Scientist: The target is NADH-quinone oxidoreductase subunit C from Syntrophomonadaceae, or possibly one domain of it: MQNKEMLEKLAASFGTALKIEADNFYDILVIEREKLHELCDILKNEWGFNYLVNLSSVDYKDRFEVIYHIHSIPENNKIAVKTVLDRDNPTVSTVSDIWKTADWQEREVYDLMGINFAGHPNLIRILLPDDFVGHPLRKDFKIN

The starting design is a 77-residue minibinder: MSEEEKEKKKEKQINALFEALEKYIALQSYRMGMEKRFGPLGEELKQLKEEYKKKDKKEKEKIQEAVLDFADKLPKQ

In silico complex, binder last:
Amino acid sequence: MQNKEMLEKLAASFGTALKIEADNFYDILVIEREKLHELCDILKNEWGFNYLVNLSSVDYKDRFEVIYHIHSIPENNKIAVKTVLDRDNPTVSTVSDIWKTADWQEREVYDLMGINFAGHPNLIRILLPDDFVGHPLRKDFKIN
Amino acid sequence: MSEEEKEKKKEKQINALFEALEKYIALQSYRMGMEKRFGPLGEELKQLKEEYKKKDKKEKEKIQEAVLDFADKLPKQ
């Protein structure tokens, strides 16, 4: 596994704030939302993870998850970062200062799911019209 | 607001939702390289959109509900 040294060091550094999981394609770093930006900064600047491939979110009714799929170019290492947000306060720090592509990918997730990316320079809709009411990928969304 | 104005606004929102979902599916498929997971969903959405255009007002309401249920089918990580 290309990430082994990194994972050991991150686990030591973040302690209980970090849990490491995996699926068939990615090692998954599950991080407390308050530590998300710090983790992402280390991944980019210390470990060369310079390409945010995709940012997505899932509504599990009792909580939201936000998932970042991140690659290193040209090494082609890959990692996922996941954080859990309260449904009543779905807020996490922007990472648009780390990866420029996060600017519009955060807007996509804000637009469809209503996740607030604190500190984002211009967090407005990008897929739906400005006057659209609601966030249609939420499980409780209705058209009125 | 009149009933005609309310219905026109709702129609605009449904059309906007179709367009946004089409774009989102295409972006997810491209970024994650998951054509086998997203391709069939894109085709299903196209069929819903075509049926929405053809149906009378009563049947359109059923399709509106189906579009909202469609969101639950989108692949999750």
């Amino acid at each position: 596994m290309q990430n082994k040294e990194m994972l050991e060091k991150l686990a030591a550094s973040f302690g209980t704030a970090l849990k490491i999981e995996a699926d068939n394609f990615y090692d998954i770093l599950v991080i407390e939302r308050e530590k998300l930006h710090e983790l992402c900064d280390i991944l980019k600047n210390e470990w060369g993870f310079n390409y945010l491939v995709n940012l997505s979110s899932v509504d599990y009714k009792d909580r939201f998850e936000v998932i970042y799929h991140i690659h290193s170019i040209p090494e082609n290492n890959k990692i996922a970062v996941k954080t859990v947000l309260d449904r009543d306060n779905p807020t996490v720090s922007t990472v648009s200062d780390i990866w420029k592509t996060a600017d519009w990918q955060e807007r996509e997730v804000y637009d469809l799911m209503g996740i607030n990316f604190a500190g984002h320079p211009n967090l407005i809709r990008i897929l739906l019209p400005d006057d659209f009411v609601g966030h249609p990928l939420r499980k409780d969304f209705k058209i009125n | 607001m009149s009933e005609e104005e309310k219905e026109k606004k709702k129609e605009k929102q449904i059309n906007a939702l179709f367009e946004a979902l089409e774009k989102y599916i295409a972006l997810q498929s491209y970024r994650m390289g998951m054509e086998k997971r997203f391709g069939p969903l894109g085709e299903e959405l196209k069929q819903l959109k075509e049926e929405y255009k053809k149906k009378d007002k009563k049947e359109k309401e059923k399709i509106q509900e189906a579009v909202l249920d469609f969101a639950d089918k989108l692949p999750k990580q």

What does the site look like?

Colleague: Target loops offer a largely hydrophobic surface, including Leu127, Leu128, Phe132, Pro136, Leu137, Phe141 and Ile143. The target's Asn54, Gln105 and Glu108 form a polar patch. The binder meets the site with its first and third helices and its tail. All the complexes here are models, and the binding outcomes are predictions drawn from them.

Scientist: The first trial gives the binder lysine in place of Glu4 and histidine in place of Gln77. What happens?

Colleague: Glu4, in the first helix, has no lasting contact, and Gln77, ending the tail, rests on target His69. Predicted binding is about the same, so the start remains the running best. Lys4 finds no partner, and His77 only grazes the target.

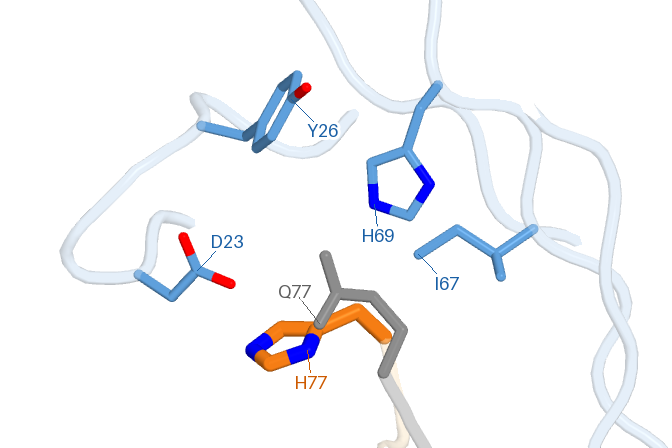
Histidine (orange) in place of binder Gln77 (gray), with target Asp23, Tyr26, Ile67 and His69 (blue). These views use one predicted model apiece and draw its polar contacts as dashes; the text counts only contacts that most of the models share.

Scientist: And tyrosine in place of Leu21, with arginine in place of Met32?

Colleague: Both sit in the first helix. Leu21 brushes target Leu137, while Met32 lies against target Tyr26, Asn54 and His69. The pair is predicted to be tolerated, without gain, and is not kept. Tyr21 engages target Pro136 and Leu137, but Arg32 retains only Asn54, so the effects may cancel.

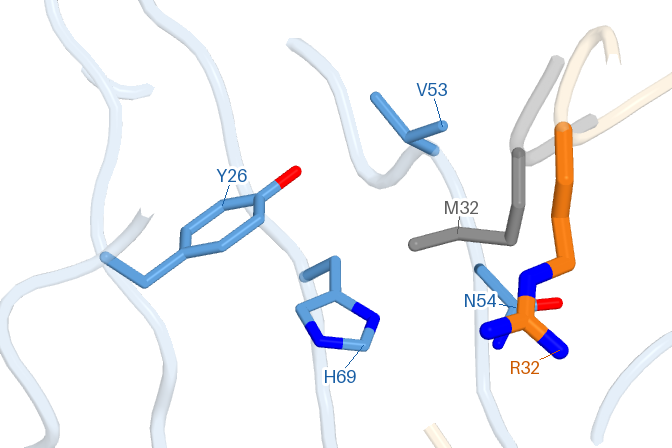
Arginine in place of binder Met32, with target Tyr26, Asn54 and His69.

Scientist: What about tryptophan in place of Tyr24 and isoleucine in place of Ala71?

Colleague: Tyr24, in the first helix, nestles among target Leu112, Leu127 and Leu137, and Ala71, in the third, also meets Leu137. This design outperforms the start in silico and becomes the running best. Trp24 touches the same leucines, and Ile71 adds target Pro136. Larger nonpolar side chains probably cover this greasy surface more fully, though neither change can be credited alone.

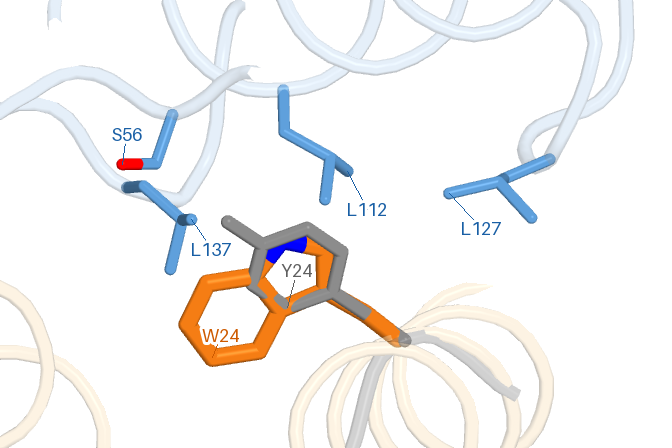
Tryptophan in place of binder Tyr24, with target Leu112, Leu127 and Leu137.

Scientist: From there, arginine in place of Leu17 and lysine in place of Arg31?

Colleague: Along the first helix, Leu17 contacts target Phe132 and Pro136, while Arg31 touches target Asn54 and Gln105 and forms a salt bridge with Glu108. The result is a poorer predicted binder. Arg17 keeps those partners and Lys31 keeps the bridge, but binder Gln28 loses its hydrogen bond to target Asn54, and binder Leu68 leaves target Phe141. Setting a charge against nonpolar residues may also be costly.

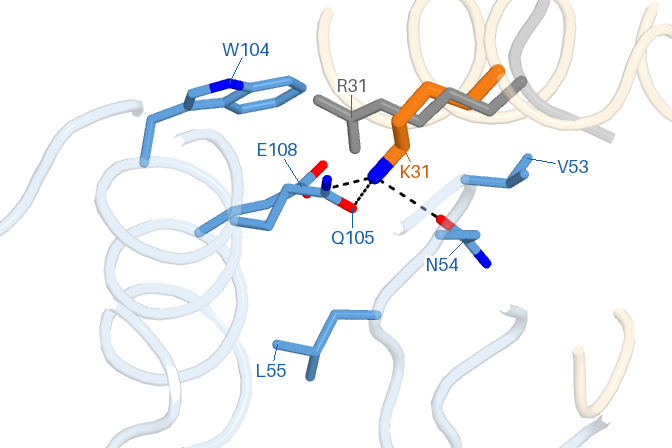
Lysine in place of binder Arg31, with target Asn54, Trp104, Gln105 and Glu108.

Scientist: How about alanine in place of Leu17 and asparagine in place of Gln64?

Colleague: Leu17 covers target Phe132 and Pro136, and Gln64, in the third helix, leans on target Ile143. The modelled interface deteriorates. Ala17 has the same neighbours, while Asn64 only skims the target. Both side chains are shorter and presumably bury less surface.

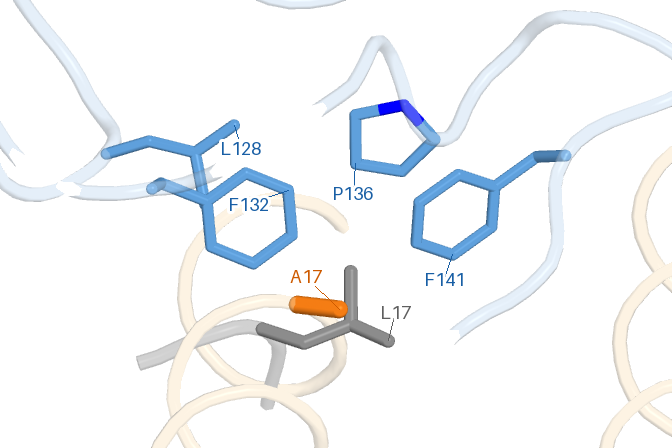
Alanine in place of binder Leu17, with target Phe132, Pro136 and Phe141.

Scientist: Isoleucine in place of Ala20, and glutamate in place of Leu68?

Colleague: Ala20, in the first helix, fits against target Leu127 and Leu128; Leu68, in the third, against target Phe141 and Ile143. This design is far less likely to bind, by the model. Ile20 keeps its partners, but binder Lys23 and Trp24 lose Leu127, suggesting that added bulk wedges the helix away. Glu68 hydrogen-bonds to the target backbone but gives up Phe141, which could also hurt.

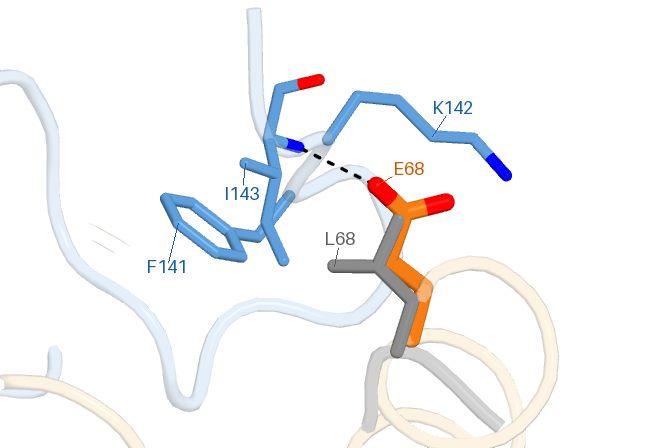
Glutamate in place of binder Leu68, with target Phe141, Lys142 and Ile143.

Scientist: What comes of methionine in place of Gln28 and isoleucine in place of Lys54?

Colleague: Gln28, in the first helix, hydrogen-bonds to target Asn54; binder Lys54, in the second, has no regular target partner. The design performs about equally in silico and is not adopted. Ile54 stays unengaged, and Met28 rests against Asn54, so that hydrogen bond seems replaceable.

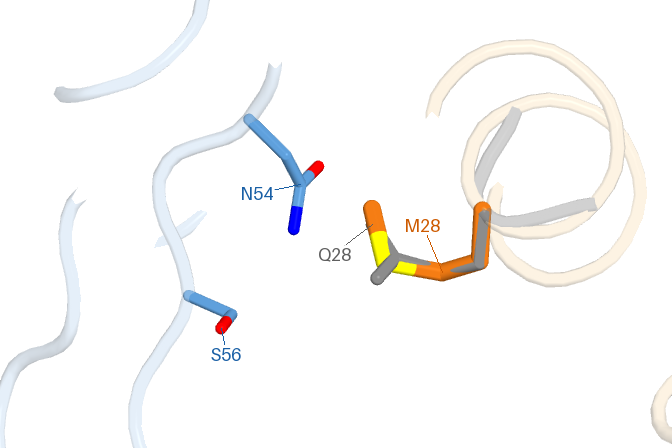
Methionine in place of binder Gln28, with target Asn54 and Ser56.

Scientist: And methionine in place of Leu68, with glycine in place of Leu74?

Colleague: Leu68 lies on target Phe141 and Ile143, and Leu74, in the tail, grazes target Leu137. The pair is predicted to be damaging. Met68 keeps its partners, but Gly74 loses touch and binder Ile71 slips off target Pro136. Both replacements are more flexible, which might loosen the fit.

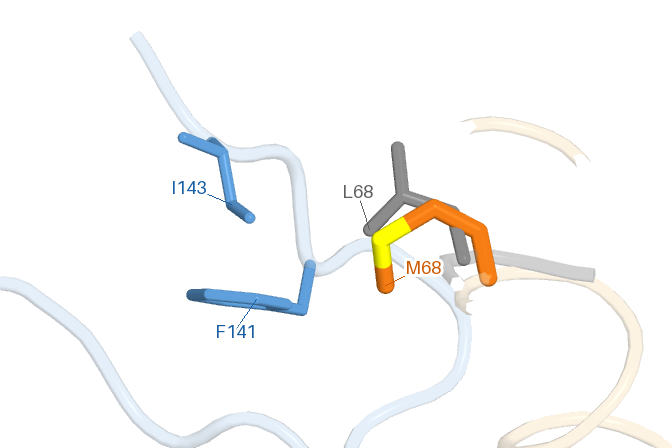
Methionine in place of binder Leu68, with target Phe141 and Ile143.

Scientist: Phenylalanine in place of Ala20, together with lysine in place of Arg31?

Colleague: Ala20 faces target Leu127 and Leu128, and Arg31 pairs with target Glu108. The design underperforms badly in silico. Phe20 reaches additional target residues, Leu112 and Pro136, yet binder Lys23 loses Leu127, Lys31 makes no salt bridge, and binder Gln28 loses its hydrogen bond. The ring may displace the helix, though the lysine could share the blame.

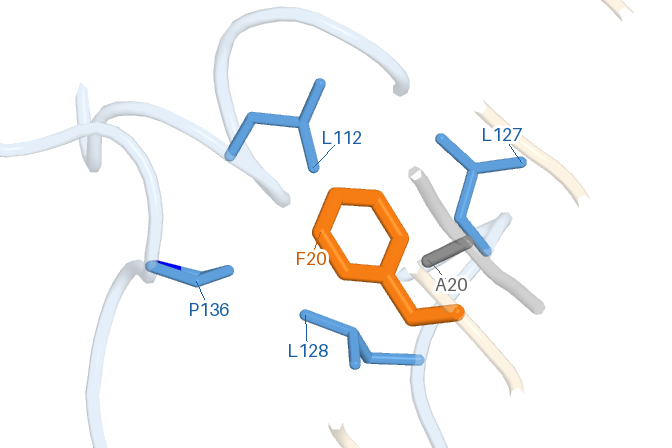
Phenylalanine in place of binder Ala20, with target Leu112, Leu127, Leu128 and Pro136.

Scientist: What of tyrosine in place of Gln13 and asparagine in place of Met32?

Colleague: Gln13, in the first helix, touches target Phe132 and hydrogen-bonds to the backbone of Asp131. Met32 spans target Tyr26, Asn54 and His69. Predicted binding hardly moves, and the running best stands. Tyr13 adds target Phe141 and bonds to the backbone of Val133 instead, while Asn32 keeps only Asn54, perhaps an even trade.

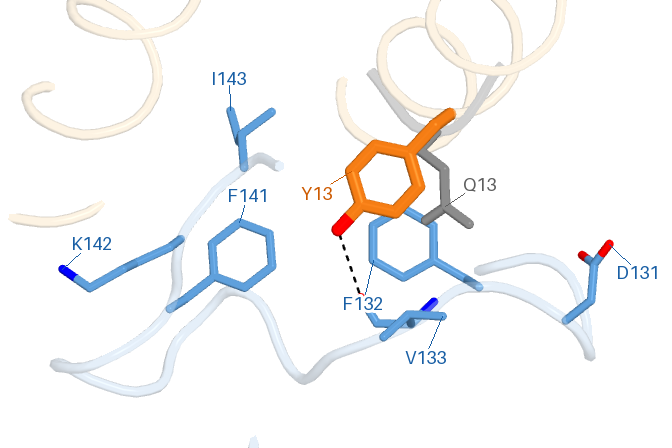
Tyrosine in place of binder Gln13, with target Asp131, Phe132, Val133 and Phe141.

Scientist: Isoleucine in place of Leu21, and lysine in place of Pro75?

Colleague: Leu21 lightly touches target Leu137, and Pro75, in the tail, has no stable contact. This is a poorer predicted binder. Lys75 contacts Leu137 and hydrogen-bonds to its backbone, but Ile21 disengages and binder Ile71 loses target Pro136. Proline's rigidity may help position this end of the binder.

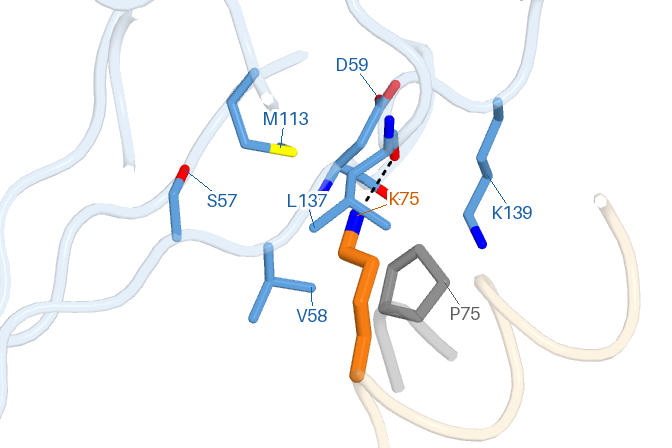
Lysine in place of binder Pro75, with target Val58, Leu137 and Lys139.

Scientist: How about threonine in place of Met32 and histidine in place of Gln77?

Colleague: Met32 meets target Tyr26, Asn54 and His69, and in the running best Gln77 just brushes target Ser56. The modelled interface improves, and both changes carry forward. Thr32 only grazes Asn54, His77 skims target Val58, Tyr60 and Ile67, and binder Leu17 gains target Phe141. These contacts do not readily explain the gain, and histidine brought no evident benefit in its earlier pairing.

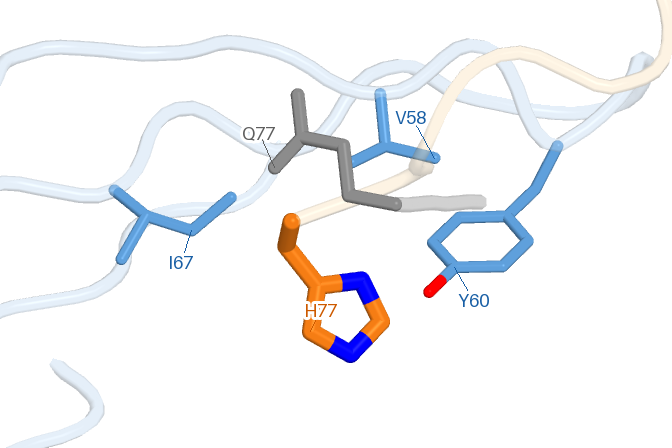
Histidine in place of binder Gln77, with the old binder laid onto the new pose beside target Val58, Tyr60 and Ile67.

Scientist: Then isoleucine in place of Gln13 and asparagine in place of Leu68?

Colleague: Gln13 sits on target Phe132, and Leu68 on target Phe141 and Ile143. By the model, the variant is less likely to bind. Ile13 retains Phe132, but Asn68 holds no contact, and binder Leu17 loses both phenylalanines. A short polar side chain probably serves that hydrophobic patch poorly.

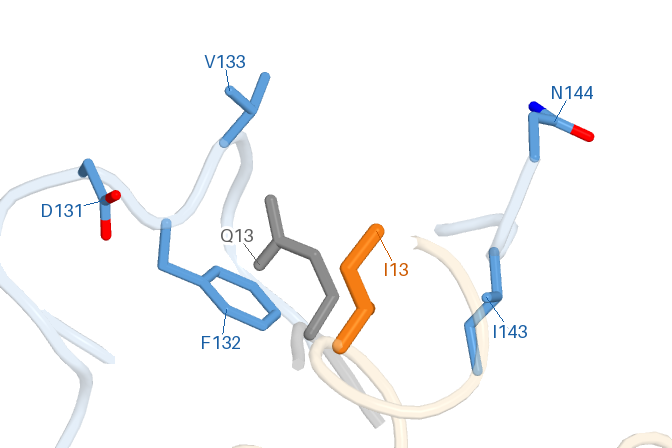
Isoleucine in place of binder Gln13, with target Asp131, Phe132 and Ile143.

Scientist: Threonine in place of Ala16, with glutamine in place of Leu21?

Colleague: Ala16, in the first helix, rests on target Pro129, and Leu21 grazes target Leu137. The pair is predicted to be severely damaging. The binder cannot be placed reliably, so contacts offer no explanation. Threonine suits helices less than alanine does, and glutamine removes hydrophobic surface, but either cause is conjecture.

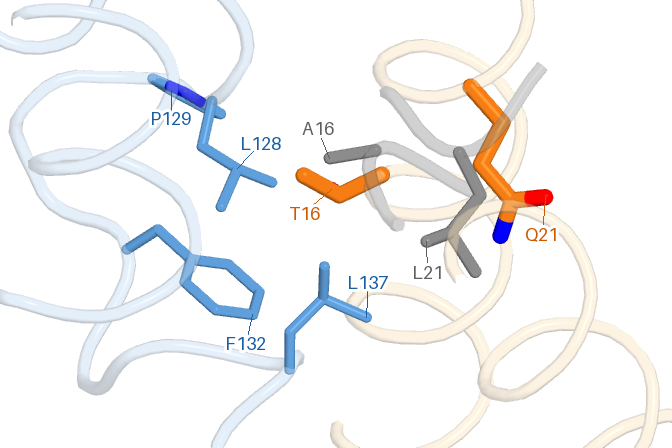
Threonine in place of binder Ala16 and glutamine in place of Leu21, with target Leu128, Pro129, Phe132 and Leu137.

Scientist: And tyrosine in place of Leu17, with lysine in place of Leu27?

Colleague: Leu17 now contacts target Phe132, Pro136 and Phe141. Leu27, along the same helix, brushes target Glu108 and Leu127. The modelled interface deteriorates sharply. Lys27 gains a salt bridge to Glu108, but Tyr17 trades Phe132 for target Ile143, and binder Leu68 loses Phe141 and Ile143. The ring may crowd that leucine out.

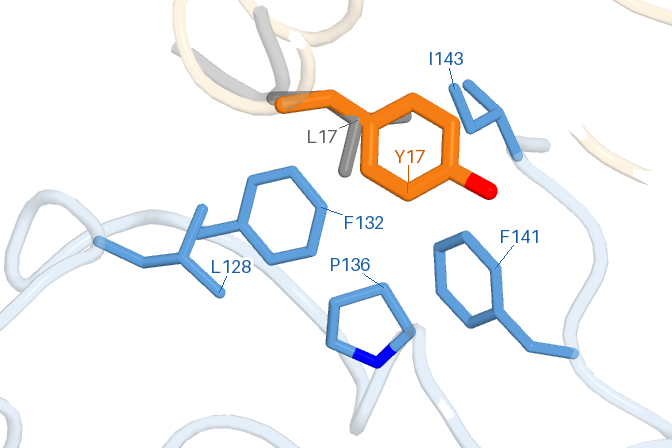
Tyrosine in place of binder Leu17, with target Phe132, Pro136, Phe141 and Ile143.

Scientist: What about tyrosine in place of Gln28 and histidine in place of Leu74?

Colleague: Gln28 hydrogen-bonds to target Asn54, and Leu74 skims target Leu137. This is a much poorer predicted binder. Tyr28 touches Asn54 without the bond, His74 has no lasting contact, and binder Leu17, Gln64 and Lys76 each lose a partner. Since methionine appears acceptable at 28, the ring's bulk or the loss of Leu74 is a likelier cause than the missing bond.

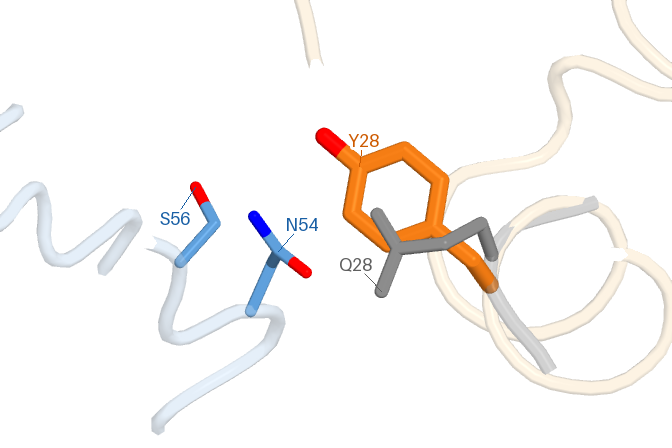
Tyrosine in place of binder Gln28, with target Asn54 and Ser56.

Scientist: Lysine in place of Ala16, and methionine in place of Lys76?

Colleague: Ala16 meets target Pro129. Lys76, in the tail, lies on target Val58, near the like charge of target Lys139. The changes are predicted to be neutral and are not kept. Lys16 retains Pro129 and Met76 retains Val58. Any relief from repulsion may be offset as binder Asp72 swaps its salt bridge to Lys139 for a backbone hydrogen bond.

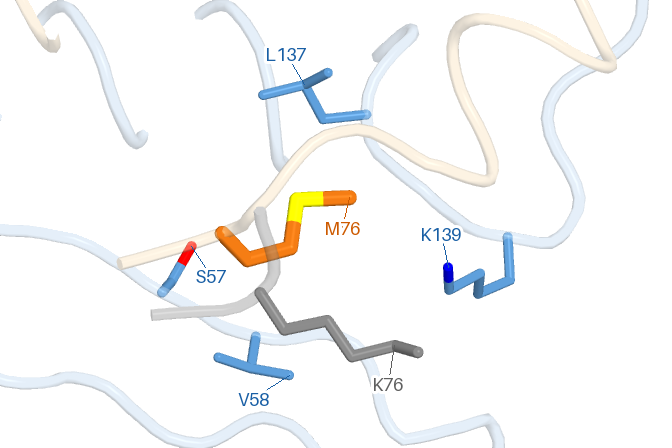
Methionine in place of binder Lys76, with target Val58, Leu137 and Lys139.

Scientist: And glutamine in place of Lys10, with arginine in place of Gln13?

Colleague: In the first helix, Lys10 touches target Asn144 and Gln13 touches target Phe132. The design roughly matches the running best in silico and does not replace it. Gln10 loosens its contact, while Arg13 hydrogen-bonds to the target backbone at Val133, Lys142 and Ile143. Such bonds may do little more than replace bonds to water.

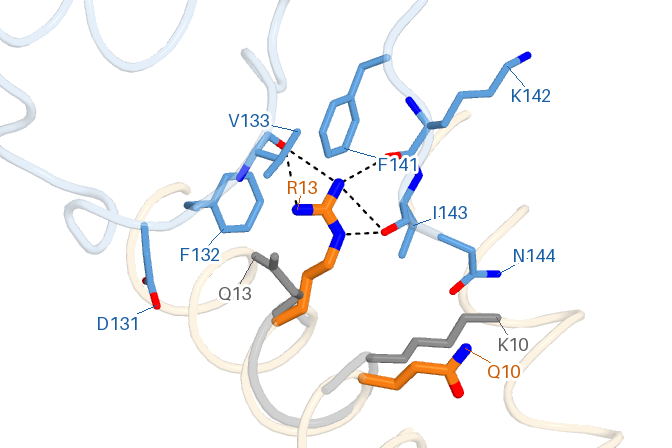
Arginine in place of binder Gln13 and glutamine in place of Lys10, with target Phe132, Val133, Lys142, Ile143 and Asn144.

Scientist: Which design is best overall?

Colleague: The one carrying Trp24, Thr32, Ile71 and His77, a far better predicted binder than the start, with a confidently modelled interface: MSEEEKEKKKEKQINALFEALEKWIALQSYRTGMEKRFGPLGEELKQLKEEYKKKDKKEKEKIQEAVLDFIDKLPKH

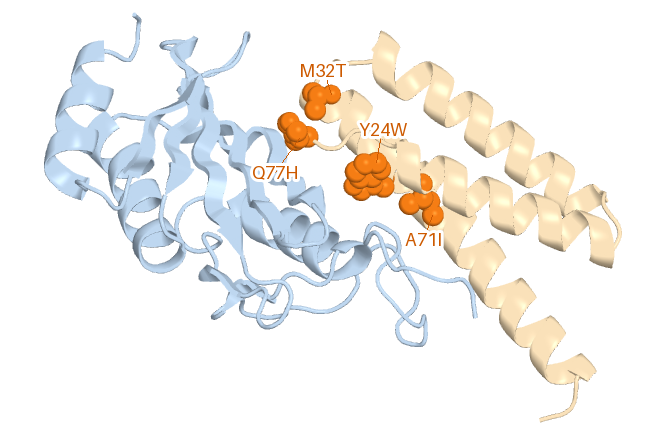
The whole final complex, with the target pale blue, the binder pale orange and side chains that differ from the start as orange spheres.

Scientist: So what does this target want from a binder?

Colleague: The changes come in pairs, so single-position lessons are inferences. The predictions favor closely fitted hydrophobic side chains: tryptophan at binder position 24 among target Leu112, Leu127 and Leu137, isoleucine at 71 beside Leu137, and leucines at 17 and 68 across target Phe132, Pro136, Phe141 and Ile143. They also favor a small alanine at 20 and arginine at 31, opposite target Glu108. Threonine at 32 and histidine at 77 are favored together despite their light contact.

Binder positions 13, 16, 28 and 76 appear to accept some substitutions. The predictions argue against bulk at 20, and against charge or altered shape at 17 and 68, and they suggest caution in replacing binder Leu74 or Pro75. An added hydrogen bond or salt bridge is not expected to make up for disturbed hydrophobic packing.